# Designing a minibinder against an actinomycete thioesterase domain-containing protein

The surface this binder covers is made of two helices, a proline-containing loop that follows one of them, and a stretch near the target's C-terminus. The target is a thioesterase domain-containing protein from Actinomycetes, and the binder is a 69-residue miniprotein.

Target sequence: MTAADAAPATDDIASIEGIGAGTDHGDGDGDGDGVADADAVRLAAQINEARGEIERRMGILLTEASPERLVATMPVEGNRQPYGLLHGGASVVLAETLGSVGANLDAPPGSMAVGIEINASHHRSATSGTVTAVATRIRSGRTLVTYDIRITDDAGQVTCTCRLTCMIRSGLPTGAQEPLRT

Starting binder: MRDFPFEIVEEEDDDGRQRLRLVFVDDALTDDERRRMEREFEELVDEGYTESFIFYHMIMLAARLLRRR

All structures and binding effects here are computed, not measured, so they may be mistaken.

At the start, the binder's second helix lies across target Leu43, Gln46, Ile47, Ala50 and Leu105 and reaches the loop at Pro109. The binder loop preceding that helix meets the target's C-terminal stretch around Pro173. Every substitution is in the binder, and each variant is built on, and compared with, the best design so far.

## The binder's loop and second helix

Y49L with I59H is predicted to be very harmful. Binder Tyr49 lies against target Pro173 and Gln177, and Ile59 against target Gln46. The variant has no reliable placement, so its contacts can't be read. Losing an aromatic ring beside a proline could hurt, as could putting a polar histidine in the interface.

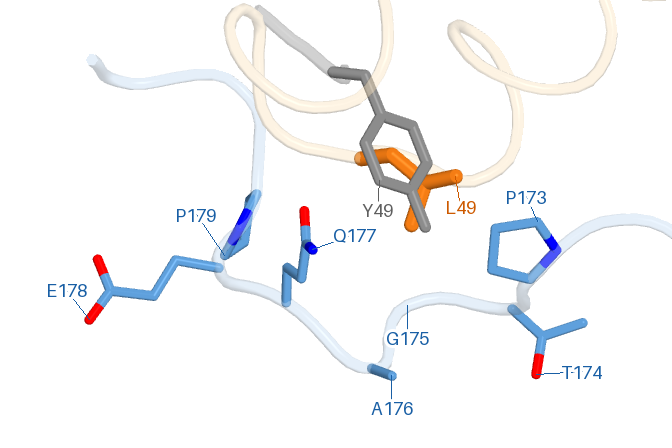
Y49L near target Pro173 and Gln177, with the old side chain gray, the new one orange and target residues blue. Throughout, dashed lines are the polar contacts of just the one model drawn; the text follows the consensus of the predictions, so the two can differ.

Pairing T50F with H57K is also predicted to do great harm. Binder Thr50 originally rests on target Pro179, while His57 only grazes target Leu172. Again the binding position becomes uncertain. A bulky ring in the loop and a charge near a leucine are both plausible causes.

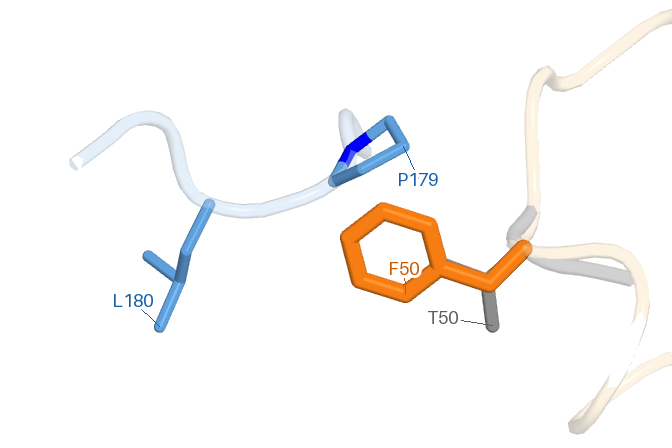
T50F, overlaid on the earlier design's pose, with target Pro179 and Leu180.

Y56F alone is predicted to be harmful. The ring still touches target Ala50, but the binder shifts and its Met60 loses target Val101. Only a hydroxyl has been removed, so that group probably helps position the helix.

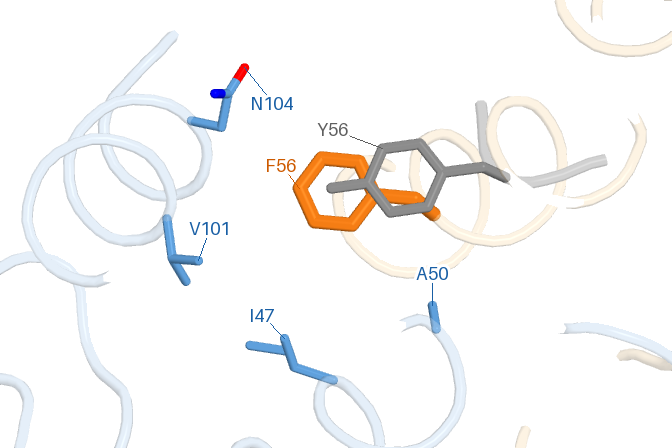
Y56F among target Ile47, Ala50, Val101 and Asn104.

## Around the target's Pro109 loop and C-terminal stretch

The combination of L44A, L61Y and R64Q is predicted to be helpful. Binder Arg64 hydrogen-bonds to the backbone of target Pro108 and Ser111, whereas Gln64 bonds to that of Asn104, Gly110 and Ser111. An amide both donates and accepts hydrogen bonds, which suits exposed backbone. Tyr61 covers target Gly110 as well as Pro109, and Ala44 reaches target Leu172, where Leu44 had no lasting contact.

The binder also moves: its Phe53 gains target Met112 and its Arg2 backbone bonds to target Arg42, while its Ile59 leaves Gln46. No single substitution can take the credit, and all three are carried forward.

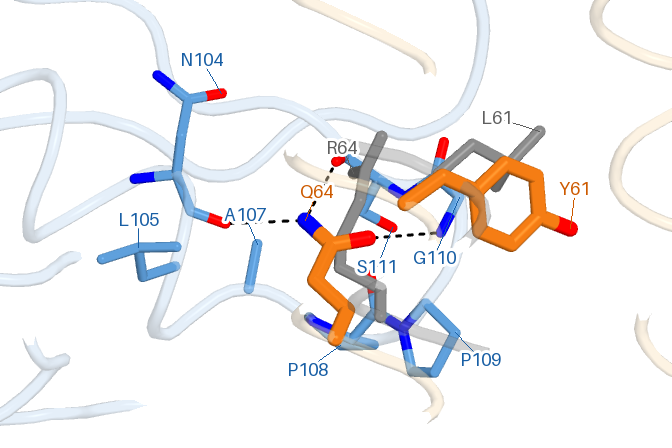
R64Q and L61Y beside target Asn104 and the Ala107 to Ser111 stretch.

E43L plus G48D is predicted to be severely harmful. Binder residue 43 trades target Leu172 for Pro173, and Asp48 loses the glycine's faint contact with target Gln177 and Glu178. The binder shifts, and its Glu40 comes off Leu172. The loop may need glycine's flexibility, or aspartate may be repelled by Glu178, though E43L could also be responsible.

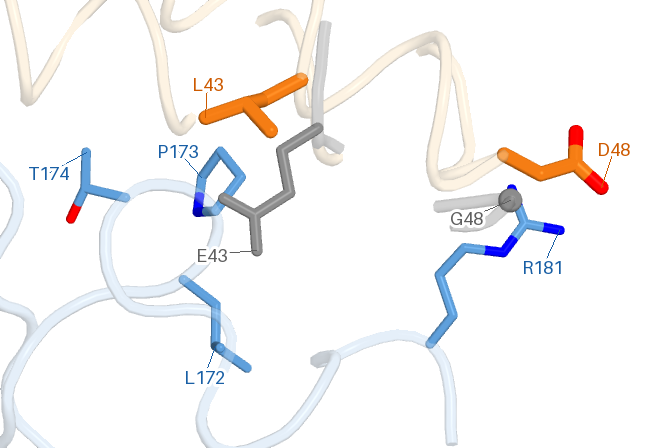
E43L and G48D with target Leu172, Pro173, Thr174 and Arg181.

## The margins of the interface

E7S with S52E is predicted to be harmless but no improvement. Neither position holds a stable contact before or after. The backbone bond from binder Arg2 to target Arg42 disappears, which suggests it is dispensable.

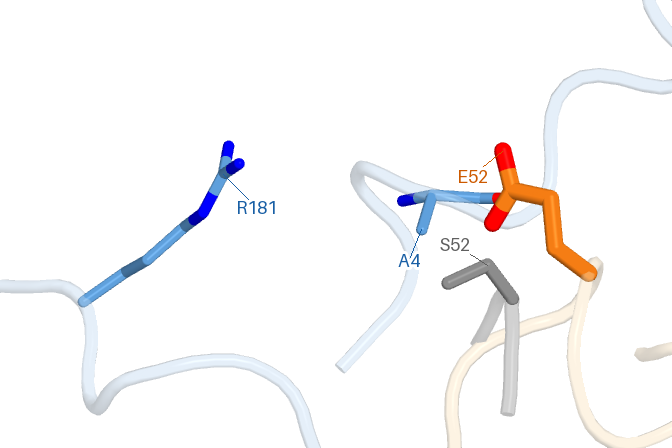
S52E with target Ala4 and Arg181.

For E7D and L65Y, the predicted effect is neutral too. Binder residue 7 stays off the target, and Tyr65 sits on target Pro109 as leucine did. Binder Arg68 gains a bond to the target's Ala107 backbone while the Arg2 bond is lost. Neither variant at position 7 is kept.

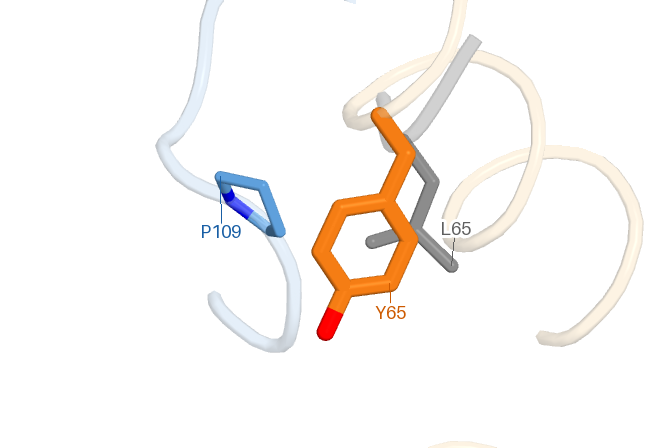
L65Y next to target Pro109.

E51S is predicted to be harmless, with nothing gained. Neither side chain engages the target consistently, so the charge here seems unimportant, and binder Glu51 stays.

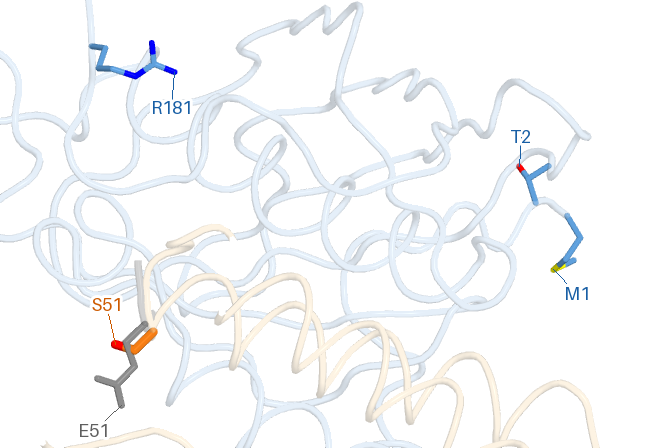
E51S with target Met1, Thr2 and Arg181.

Together, V9N, E10L and G48H are predicted to be very harmful. Binder Val9 and Glu10 are strand residues with no stable target contact, Gly48 only brushes the target, and the variant can't be placed with confidence. Replacing Gly48 again coincides with a large loss, but a polar residue in place of Val9 could also unsettle the binder's fold.

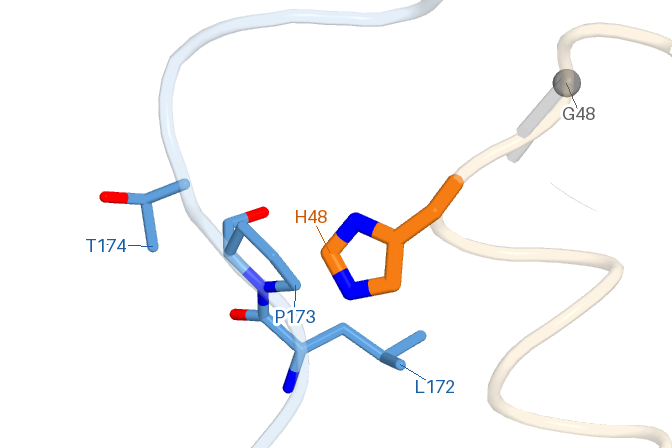
G48H, overlaid on the earlier design's pose, near target Leu172, Pro173 and Thr174.

## From target Gln46 across to Met112

F4L is predicted to be helpful, and it joins the best design so far. Binder Leu4 rests against target Gln46 just as the phenylalanine did. The smaller side chain may fit more comfortably, but the contacts don't explain the gain.

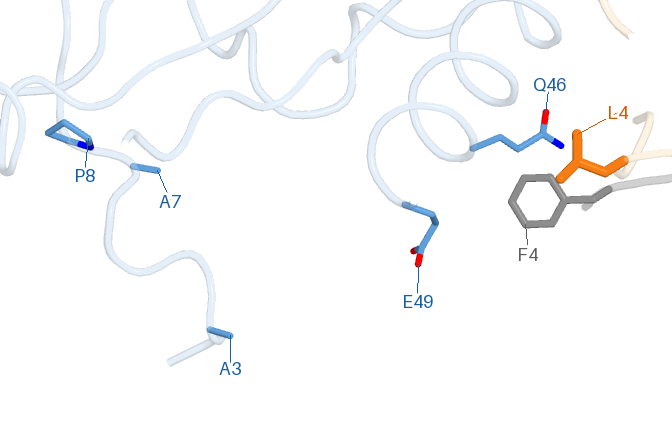
F4L near target Gln46 and Glu49.

Adding H57Y and A62M is predicted to help further, and both are retained. Binder His57 touches target Met112, while the larger Tyr57 spans Met112 and Leu172, two nonpolar side chains well suited to an aromatic ring. Met62 makes glancing contact with target Gln46, where alanine had no stable contact.

Elsewhere, binder Tyr56 gains Met112, and the backbones of binder Asp3 and Thr50 bond to target Gln46 and Ala176, respectively. Binder Glu40 and Glu43 leave Leu172. Tyr57 looks the likelier contributor, but it is not tested alone.

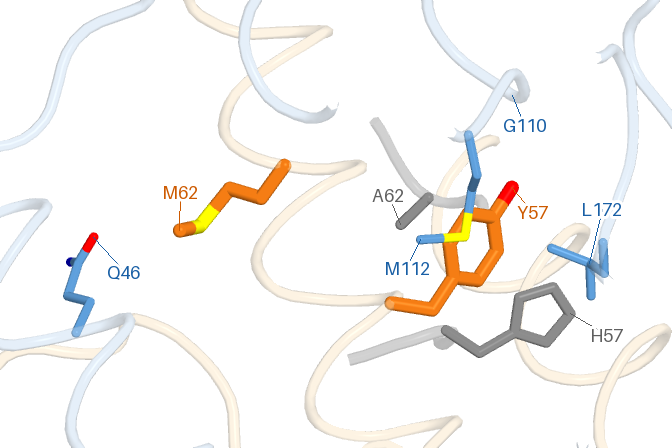
H57Y and A62M with target Gln46, Gly110, Met112 and Leu172.

## The nonpolar center and its neighbors

M60G with R68F is predicted to be highly harmful. Binder Met60 fits against target Ile47, Asn104 and Leu105, and glycine gives up all of that. Binder Tyr56 also loses Met112 and its hydrogen bond to target Asn104. Phe68 gains target Pro109, but this apparently can't offset a gap in the center and a glycine that may weaken the helix.

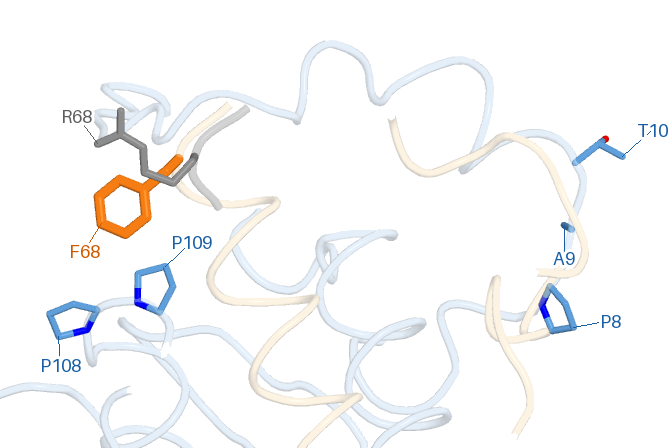
R68F near target Pro108 and Pro109.

M60F is predicted to be harmless, without being better. Binder Phe60 keeps methionine's partners and adds target Val101, while binder Thr50 loses target Ala176 and Glu178. The site seems to accept either large nonpolar residue, and Met60 remains.

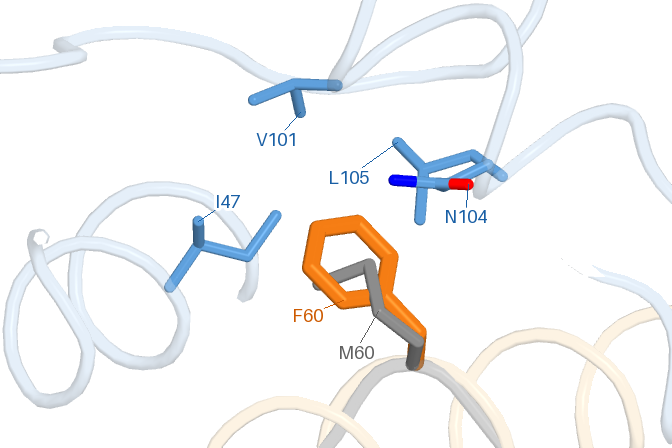
M60F among target Ile47, Val101, Asn104 and Leu105, with the old binder overlaid on the new pose.

The prediction for D13G with T50S is essentially no change, so neither is adopted. Binder residue 13 lies away from the interface. Ser50 still touches target Glu178 but lacks the backbone bond to Ala176, which therefore appears nonessential.

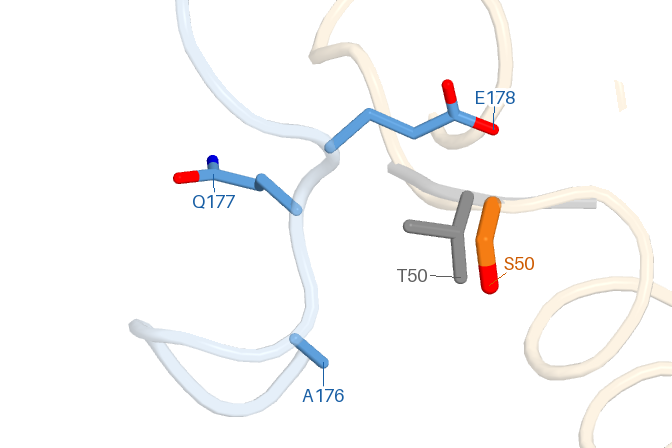
T50S beside target Ala176, Gln177 and Glu178.

Combining I59V, M60F and L65F is predicted to be harmful. Binder Ile59 now touches target Gln46 and Ile47, but the shorter valine reaches only Ile47, and binder Ala63 loses target Leu43. Phe60 again adds target Val101, and Phe65 stays on Pro109. Since M60F alone is tolerated, as was a ring at 65 earlier, suspicion falls on I59V or on the combination.

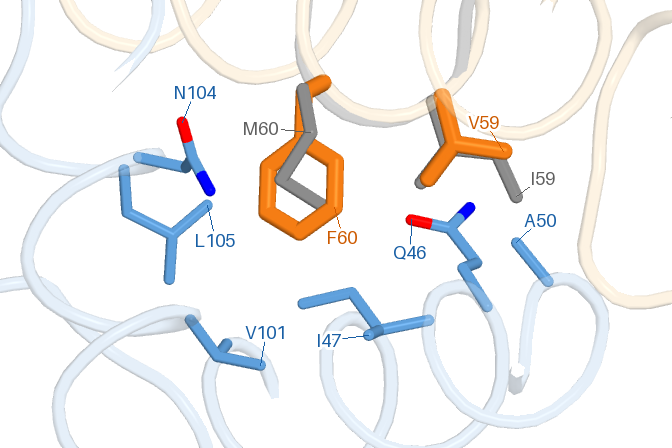
M60F and I59V with target Gln46, Ile47, Val101 and Leu105.

## The flanks of the binding helix

Y57I, L65M and R67W together are predicted to do serious harm. Binder Ile57 keeps target Leu172 but loses Met112, as does binder Phe53, while Met65 stays on target Pro109. Binder Arg67 donates hydrogen bonds to the backbone of target Leu105, Asp106 and Ala107, where a helix ends and leaves carbonyls exposed. Trp67 instead lies against target Leu43, Ser66 and Pro67. Binder Arg68 picks up bonds to Asp106 and Ala107, but that does not rescue the variant. The losses at 57 and 67 are both plausible causes.

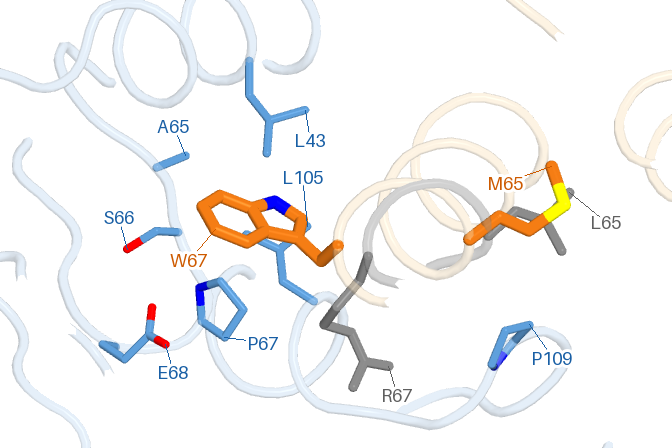
R67W and L65M with target Leu43, Ser66, Pro67, Leu105 and Pro109.

A strongly harmful effect is predicted for D3S, G48S and Y61V, which leave no dependable binding position. Beforehand, the backbones of binder Asp3 and Gly48 bond to target Gln46 and Glu178, respectively, and Tyr61 covers target Pro109 and Gly110. Even serine might distort the loop at 48, while valine is smaller than tyrosine and less suited to a helix.

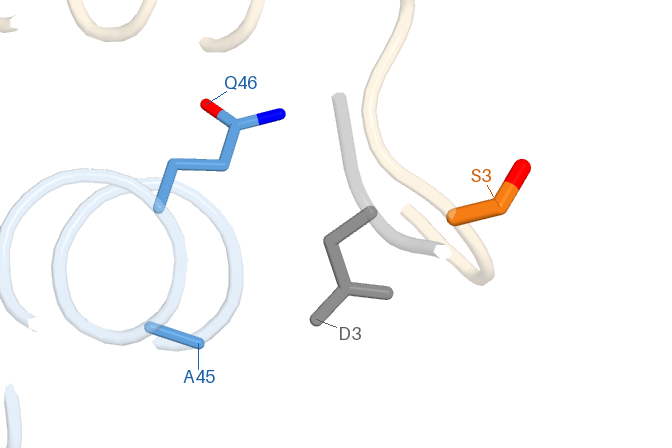
D3S, overlaid on the earlier design's pose, beside target Ala45 and Gln46.

F55L is predicted to be harmless, though no gain. Binder Leu55 keeps target Ala50 and loses Glu49, so the ring's extra reach seems to count for little. Phe55 stays.

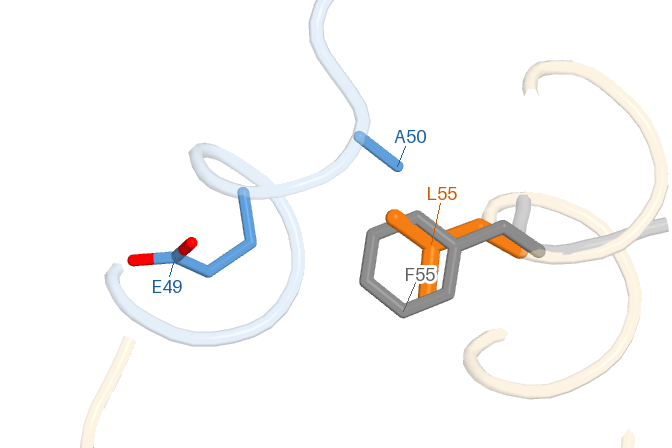
F55L beside target Glu49 and Ala50.

## What this surface wants

The best design overall carries F4L, L44A, H57Y, L61Y, A62M and R64Q. It is predicted to bind far better than the starting design, with a confidently modelled interface.

Final binder: MRDLPFEIVEEEDDDGRQRLRLVFVDDALTDDERRRMEREFEEAVDEGYTESFIFYYMIMYMAQLLRRR

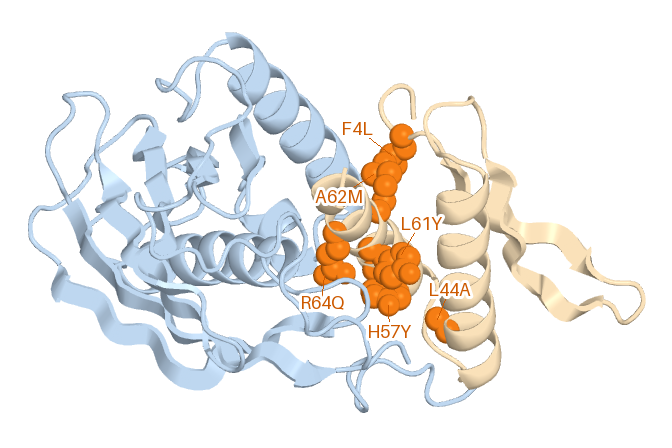
The final complex, with the target pale blue, the binder pale orange and side chains that differ from the start as orange spheres.

The predictions favor a helix with a well-filled nonpolar center: methionine or phenylalanine at binder position 60 against target Ile47 and Leu105, with isoleucine beside it at 59. Tyrosine is preferred to phenylalanine at 56, where it hydrogen-bonds to target Asn104 in the final model, and leucine is preferred to phenylalanine at 4.

Around that center, the favored design uses rings on nonpolar patches: binder Tyr49, Phe53 and Tyr57 over the area formed by target Met112, Leu172 and Pro173, and binder Tyr61 on Pro109. The target's exposed backbone from Asn104 to Ser111 is met by binder Gln64 and Arg67. Support for these choices comes from contacts and combined substitutions, so their individual contributions remain uncertain.

Binder positions 7, 13, 51, 52, 55 and 65 appear more forgiving. The predictions argue against emptying position 60, removing the hydroxyl at 56, or trading Arg67's hydrogen bonds for bulk. They also favor keeping the loop residue at 50 small and leaving Gly48 alone: every variant replacing that glycine fares much worse, although each carries other substitutions too.